The target is an amidohydrolase from Eubacteriales.

Target sequence: MNQADLSLAAALRHALHAHPELSGQETWTKARLMDFLMEHTHLALYDRGSWFYALCRGRGEGKIAFRADFDALPIEETCDLPYHSQCPGVAHKCGHDGHSAALALLGLTLERTGADRDVTSSFSPPRRWGPAAKPAPLC

Starting minibinder: NDHHSSDNIIILVFALIQAINYILDNDDEEVDPKEIKKYLKKVAKLRGVDSFSSEEFNEFFDLVMKFIKMFNQ

Modelled complex:
């Protein structure tokens, strides 16, 4: 992870923040993230319709996976930011633009360094647990 | 011989995601850099990433703090 990668990831977060999309409607967000990884990396991308993942094959054995939700909330953005939401009544208030940018930053890092194990990075709409949705993990 | 395996970088990026969640959950721009640094060292140790030199860790910490500050702009 270096300064150039951070600058690219910050610009990506700002672009995602300016163009938020509700759960199940994240068409531009998915395309923007795929385009970013194709432009800056040689990671293999696998399009799964509403979601996608990137794969870095490792030099050795083992696997690790990361996941980022990329949906926004039906809420009006009240902050006067240069990259404020351009979609009335929709904003990235839960930080999912930041999670997607951090996972894309991992992609930039993997492009430079490779990995000792297989790394899967998944970008998706929120997952549901049965009939009711659970809050995003706090970790 | 300091080996910077991809696991060290992956663990630090995961810790960055957790630091973002911490900032958002507190809804407070007063983030203590010492507490973030302690947290990142703890995550690295728990993941078996003790081979970072002090200089290398400080460089990563500085980059993490720069990334976090971009959320306040």
């Amino acid at each position: 992870m270096n300064q150039a990668d951070l600058s690219l990831a910050a610009a990506l977060r700002h672009a995602l923040h300016a163009h938020p999309e509700l759960s199940g409607q994240e068409t531009w967000t998915k395309a923007r993230l795929m385009d970013f990884l194709m432009e800056h990396t040689h990671l293999a991308l696998y399009d799964r319709g509403s979601w996608f993942y990137a794969l870095c094959r490792g030099r050795g054995e083992g696997k690790i996976a990361f996941r980022a939700d990329f949906d926004a909330l039906p809420i009006e953005e009240t902050c006067d930011l240069p990259y404020h939401s351009q979609c009335p009544g929709v904003a990235h208030k839960c930080g999912h633009d930041g999670h997607s940018a951090a996972l894309a930053l991992l992609g930039l890092t993997l492009e430079r360094t490779g990995a000792d194990r297989d790394v899967t990075s998944s970008f998706s709409p929120p997952r549901r647990w049965g009939p009711a949705a659970k809050p995003a993990p706090l970790c | 011989n300091d080996h910077h395996s991809s696991d060290n970088i992956i663990i630090l990026v995961f810790a960055l995601i957790q630091a973002i969640n911490y900032i958002l959950d507190n809804d407070d721009e007063e983030v203590d850099p010492k507490e973030i640094k302690k947290y990142l060292k703890k995550v690295a140790k728990l993941r078996g990433v003790d081979s970072f030199s002090s200089e290398e860790f400080n460089e990563f910490f500085d980059l993490v703090m720069k990334f976090i500050k971009m959320f306040n702009q």

All structures and outcomes here are computed, so every statement about binding is a prediction rather than a measurement.

## Step 1: L16M

Replacing the binder's L16 with methionine leaves the modelled interface essentially unchanged from the reference, the best design so far. On helix 1, leucine only grazes target A102 and L105, while the more flexible methionine rests against target M1 and L105. Those contacts bring no clear benefit, so L16 stays.

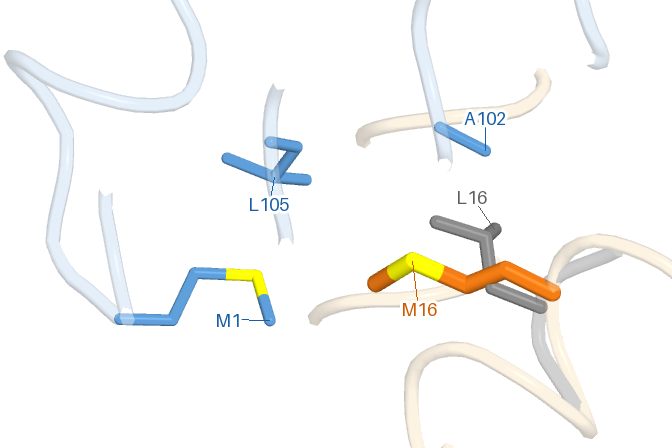
L16M beside target M1, A102 and L105, with the old side chain gray, the new one orange and target residues blue. Dashes in these pictures mark polar contacts in a single prediction; a bond that most other predictions lack is treated as absent in the text.

## Step 2: I17W, N21Y, M70Y

With these three replacements, the modelled interface deteriorates. In the reference, I17 packs against target A102, N21 hydrogen-bonds to target H99, and M70, on helix 3, lies against target A10. The variant has no reliable placement. Three bulky rings may crowd the interface, but none can be blamed individually.

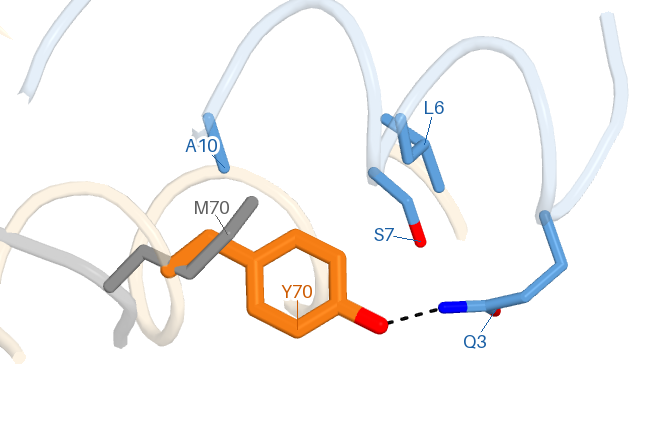
M70Y near target Q3, L6, S7 and A10.

## Step 3: V13Y, M70Y

The modelled interface holds about level with this pair, and neither is kept. Y13 touches target L106 as valine did. Y70 retains the packing against target A10 but loses a backbone hydrogen bond to target R13. Both replacements could be neutral, or their effects could cancel.

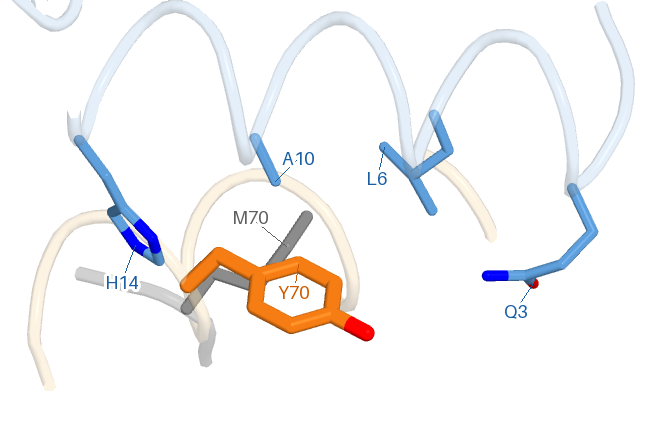
M70Y near target Q3, L6, A10 and H14.

## Step 4: V13L, M70V, F71L

These replacements make the modelled interface deteriorate. The original side chains cover target L106, A10, R13 and G98, and no dependable pose emerges without them. All three positions stay hydrophobic, which suggests that size and shape matter too.

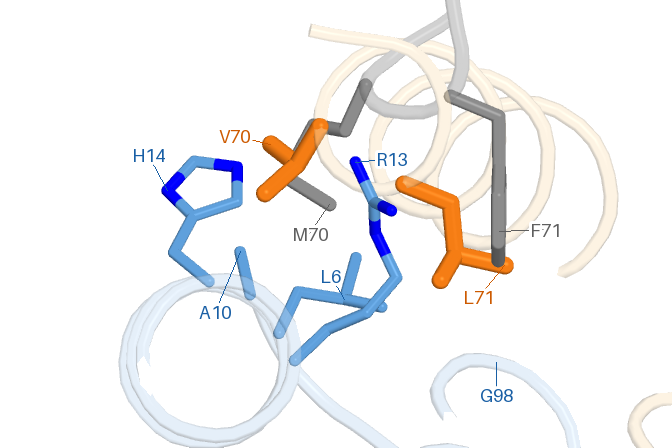
F71L and M70V, overlaid on the earlier pose, near target L6, A10, R13, H14 and G98.

## Step 5: S6F, D7E, Q73S

The modelled interface improves with this trio, which becomes the reference. Near the start of helix 1, serine touched target A115 and hydrogen-bonded to the backbone of target D116. Phenylalanine gives up that bond but spreads across target L110, A115, D116, R117 and V119.

E7 keeps the salt bridge to target R117 without sitting close to the like-charged target D116. At the binder's tail, S73 gains a backbone hydrogen bond to target Y83. Better burial and less repulsion are both plausible, and the credit cannot be divided.

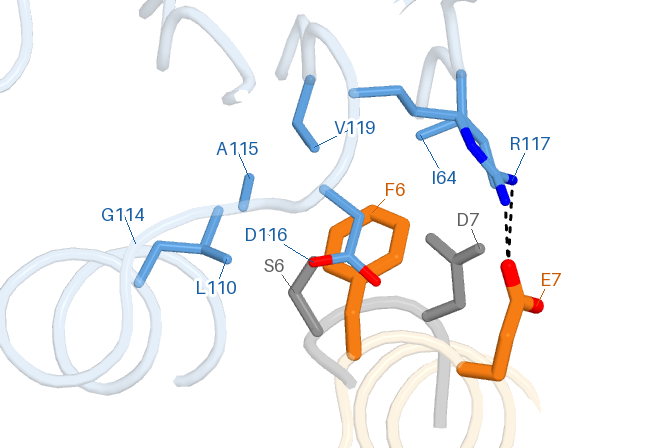
S6F and D7E among target I64, L110, A115, D116, R117 and V119.

## Step 6: F14V, F71D

Here the modelled interface deteriorates sharply. The reference's F14 lies against target F66, and its F71 against target R13 and G98. The variant cannot be placed reliably. It loses two rings and introduces a charge that may be costly to bury, even near an arginine.

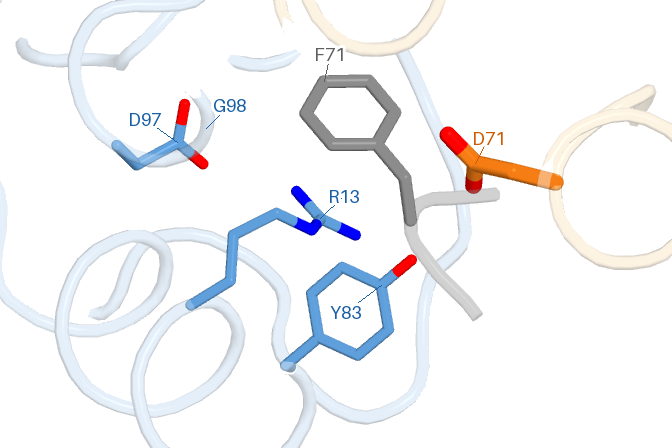
F71D, overlaid on the earlier pose, near target R13, Y83, D97 and G98.

## Step 7: F6N, N21Y, F71W

A large deterioration of the modelled interface follows these replacements. F6N removes the ring covering the target's L110 patch, N21Y alters the hydrogen-bond partner of target H99, and F71W enlarges the ring beside target G98. With no trustworthy pose, any of them could be responsible.

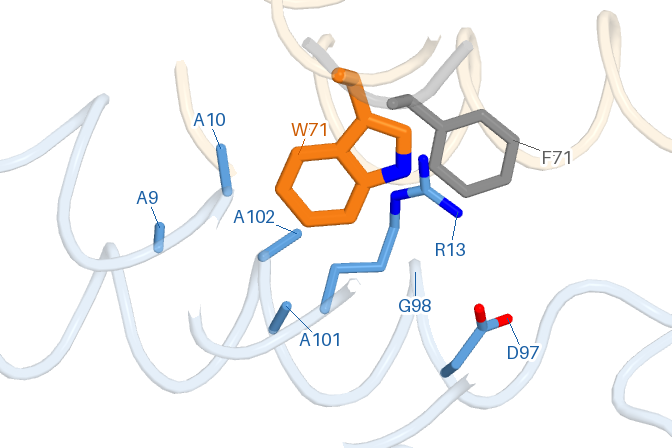
F71W near target A9, A10, R13, G98 and A101.

## Step 8: V13Y

On its own, V13Y improves the modelled interface and is carried forward. Valine reached target F66 and L106, and tyrosine adds target A102 and L103, apparently filling more of this hydrophobic surface. Step 3 showed no such gain, perhaps because M70Y offset it or because the step 5 replacements were absent.

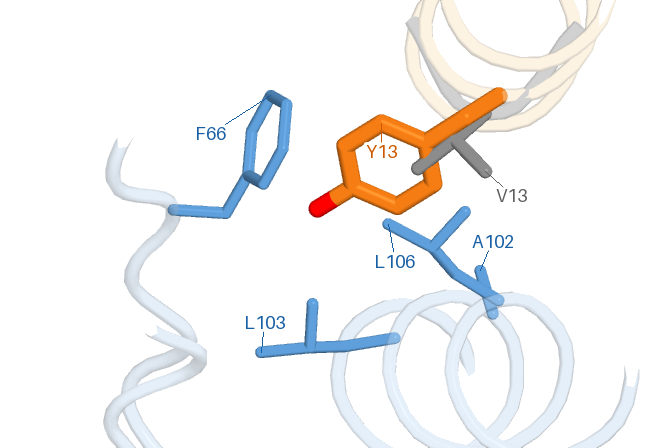
V13Y with target F66, A102, L103 and L106.

## Step 9: F14I

The modelled interface is about the same with F14I, so the reference stands. Isoleucine only brushes target F66, where phenylalanine packed against it. That ring contact seems dispensable, which points, without proof, toward F71D as the larger problem in step 6.

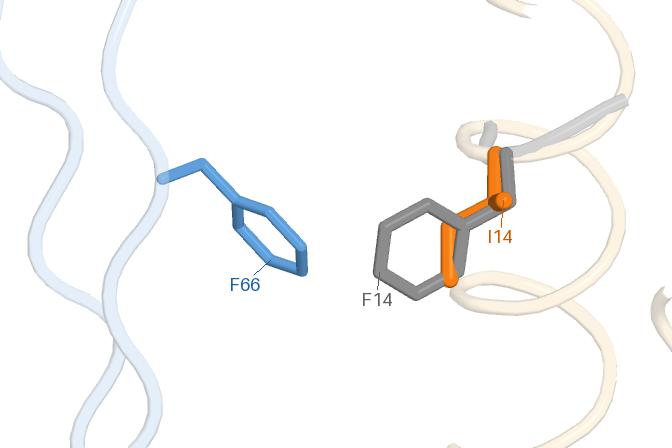
F14I beside target F66.

## Step 10: I20Q, F67R, F71Q

Together these make the modelled interface deteriorate severely. In the reference, I20 covers target G98 and H99, F67 sits against target L6, A102 and L105, and F71 meets target R13 and G98. No convincing pose remains, probably because polar and charged groups suit this largely nonpolar surface poorly.

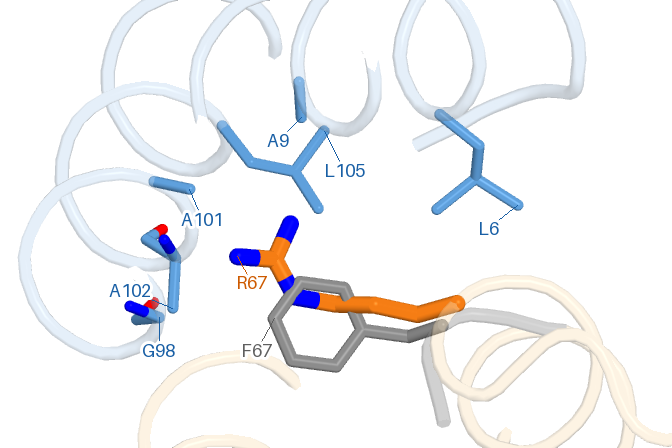
F67R, overlaid on the earlier pose, near target L6, A9, A102 and L105.

## Step 11: L12V, L24P

With this pair the modelled interface deteriorates. The shorter V12 hardly reaches target M1, and P24 loses leucine's contacts with target C94 and G95. Proline may also distort helix 1, since it lacks a backbone amide hydrogen. Farther along that helix, the binder's Y13 shifts away from target A102 and L103.

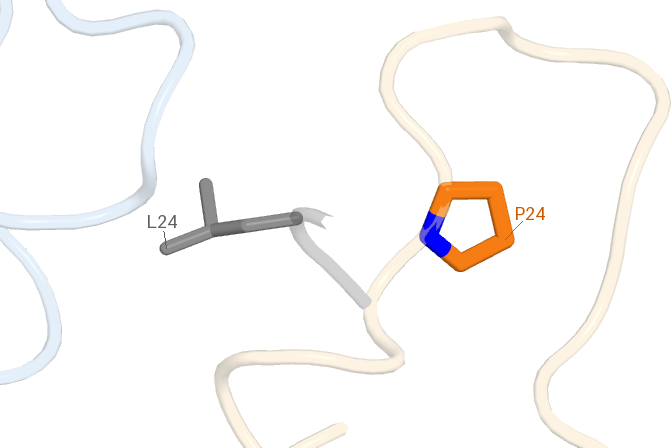
L24P, with the old binder overlaid on the new pose and no target residue near enough to draw.

## Step 12: F6Y

This single replacement causes the modelled interface to deteriorate steeply. Phenylalanine nestled among target L110, A115, D116, R117 and V119, whereas tyrosine touches only target T113. The site seems to lack room or a partner for the added hydroxyl, so even a close aromatic relative is displaced.

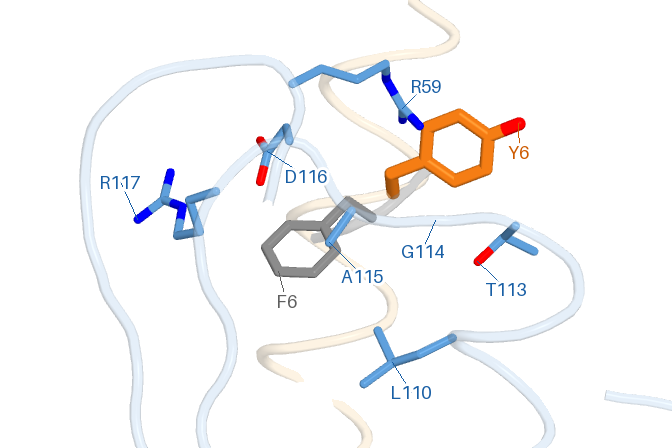
F6Y near target L110, T113, A115, D116 and R117.

## Step 13: D28Y, K66R, N72Y

The modelled interface improves, and all three replacements join the reference. Neither D28, in a binder loop, nor N72, on helix 3, had a lasting contact. Now Y28 skims target H92 and K93, and Y72 packs against target R13. R66 preserves lysine's hydrogen bond to target Q3 but stops packing on target L6. A ring against arginine is often favorable, though Y72's contribution is not isolated.

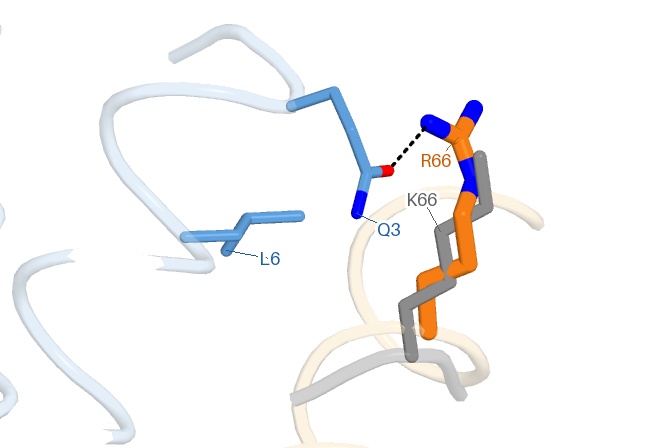
K66R beside target Q3 and L6.

## Step 14: F67Q

The modelled interface deteriorates heavily with F67Q alone. Phenylalanine bridged target L6, A102 and L105, and the glutamine variant has no reliable pose. These nonpolar side chains offer an amide no hydrogen bonds, so the ring probably serves as an anchor. Its loss may also explain much of step 10.

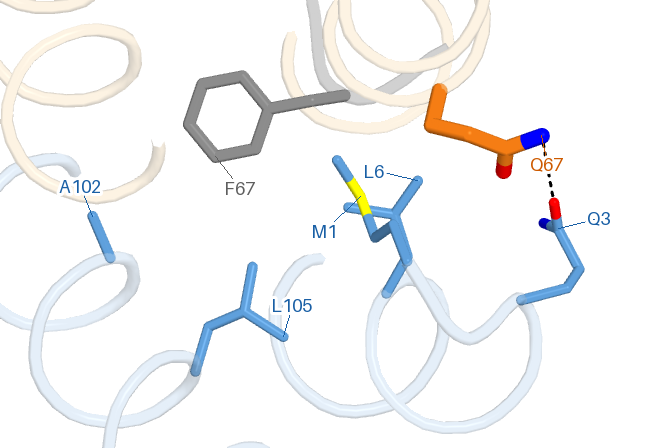
F67Q near target M1, Q3, L6, A102 and L105.

## Step 15: L24V, L63F

This pair improves the modelled interface and gives a new reference. V24 keeps the contact with target C94 while releasing target G95. On helix 3, L63 scarcely reached target M1 and L6, but F63 packs against both, plus target N2 and L105. The binder's F71 also gains target L6. Filling space at position 63 is the likelier explanation, although the two replacements arrive together.

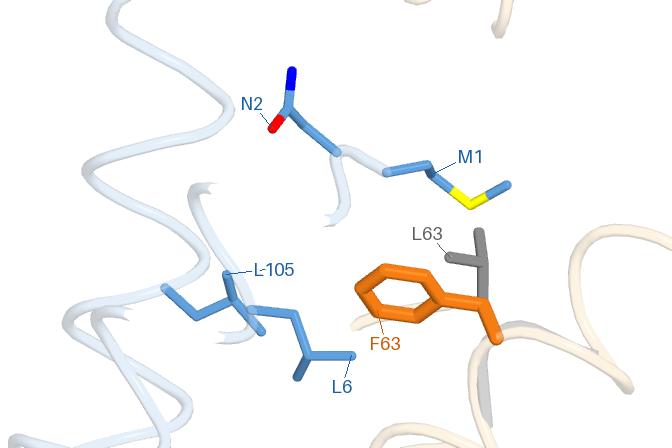
L63F among target M1, N2, L6 and L105.

## Step 16: I17M, F63L, Y72E

These three lead the modelled interface to deteriorate. M17 touches target H99 as isoleucine did, but L63 loses target N2 and L105, and E72 no longer packs against target R13. The result fits a benefit from the rings at 63 and 72 without separating them.

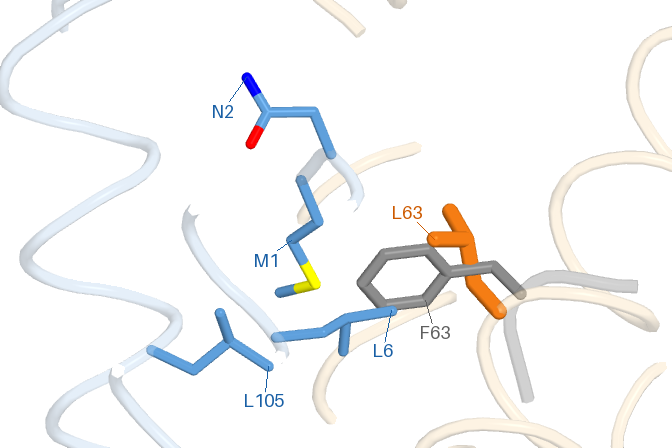
F63L among target M1, N2, L6 and L105.

## Step 17: I10R, F67N, F71M

The modelled interface deteriorates by a wide margin. R10 keeps isoleucine's contact with target F66 and adds target I64, but brings a positive charge near target R117. N67 retains only target L6, losing A102 and L105, while M71 lets go of target L6, G98 and Y83. Repulsion and thinner packing may both contribute.

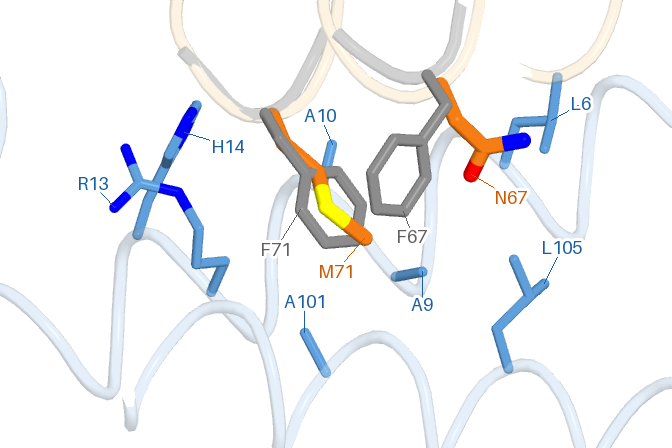
F71M and F67N near target L6, A9, A10, R13, A101 and L105.

## What the predictions favor

The best design overall comes from step 15 and carries S6F, D7E, V13Y, L24V, D28Y, L63F, K66R, N72Y and Q73S. Its modelled interface is confidently placed and far better than the starting one.

Final sequence: NDHHSFENIIILYFALIQAINYIVDNDYEEVDPKEIKKYLKKVAKLRGVDSFSSEEFNEFFDFVMRFIKMFYS

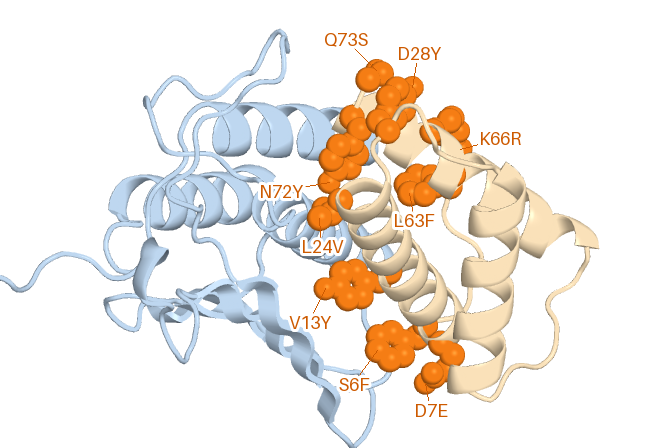
The final complex, with the target pale blue, the binder pale orange and side chains that differ from the start as orange spheres.

The predictions favor aromatic side chains from binder helices 1 and 3 covering the target's nonpolar patches. Single replacements give the clearest evidence: phenylalanine at 6 beside target L110 and V119, tyrosine at 13 against target F66 and L106, and phenylalanine at 67 between target L6 and L105.

Grouped replacements lend weaker support to the binder's F63, F71 and Y72, and to E7 paired with target R117. Binder positions 14 and 16 tolerate the hydrophobic alternatives tried singly.

The predictions argue most directly against a hydroxyl on the ring at binder position 6 and a polar side chain at 67. Less certainly, they discourage replacing the binder's F71, putting proline at 24, or adding positive charge at 10, near target R117.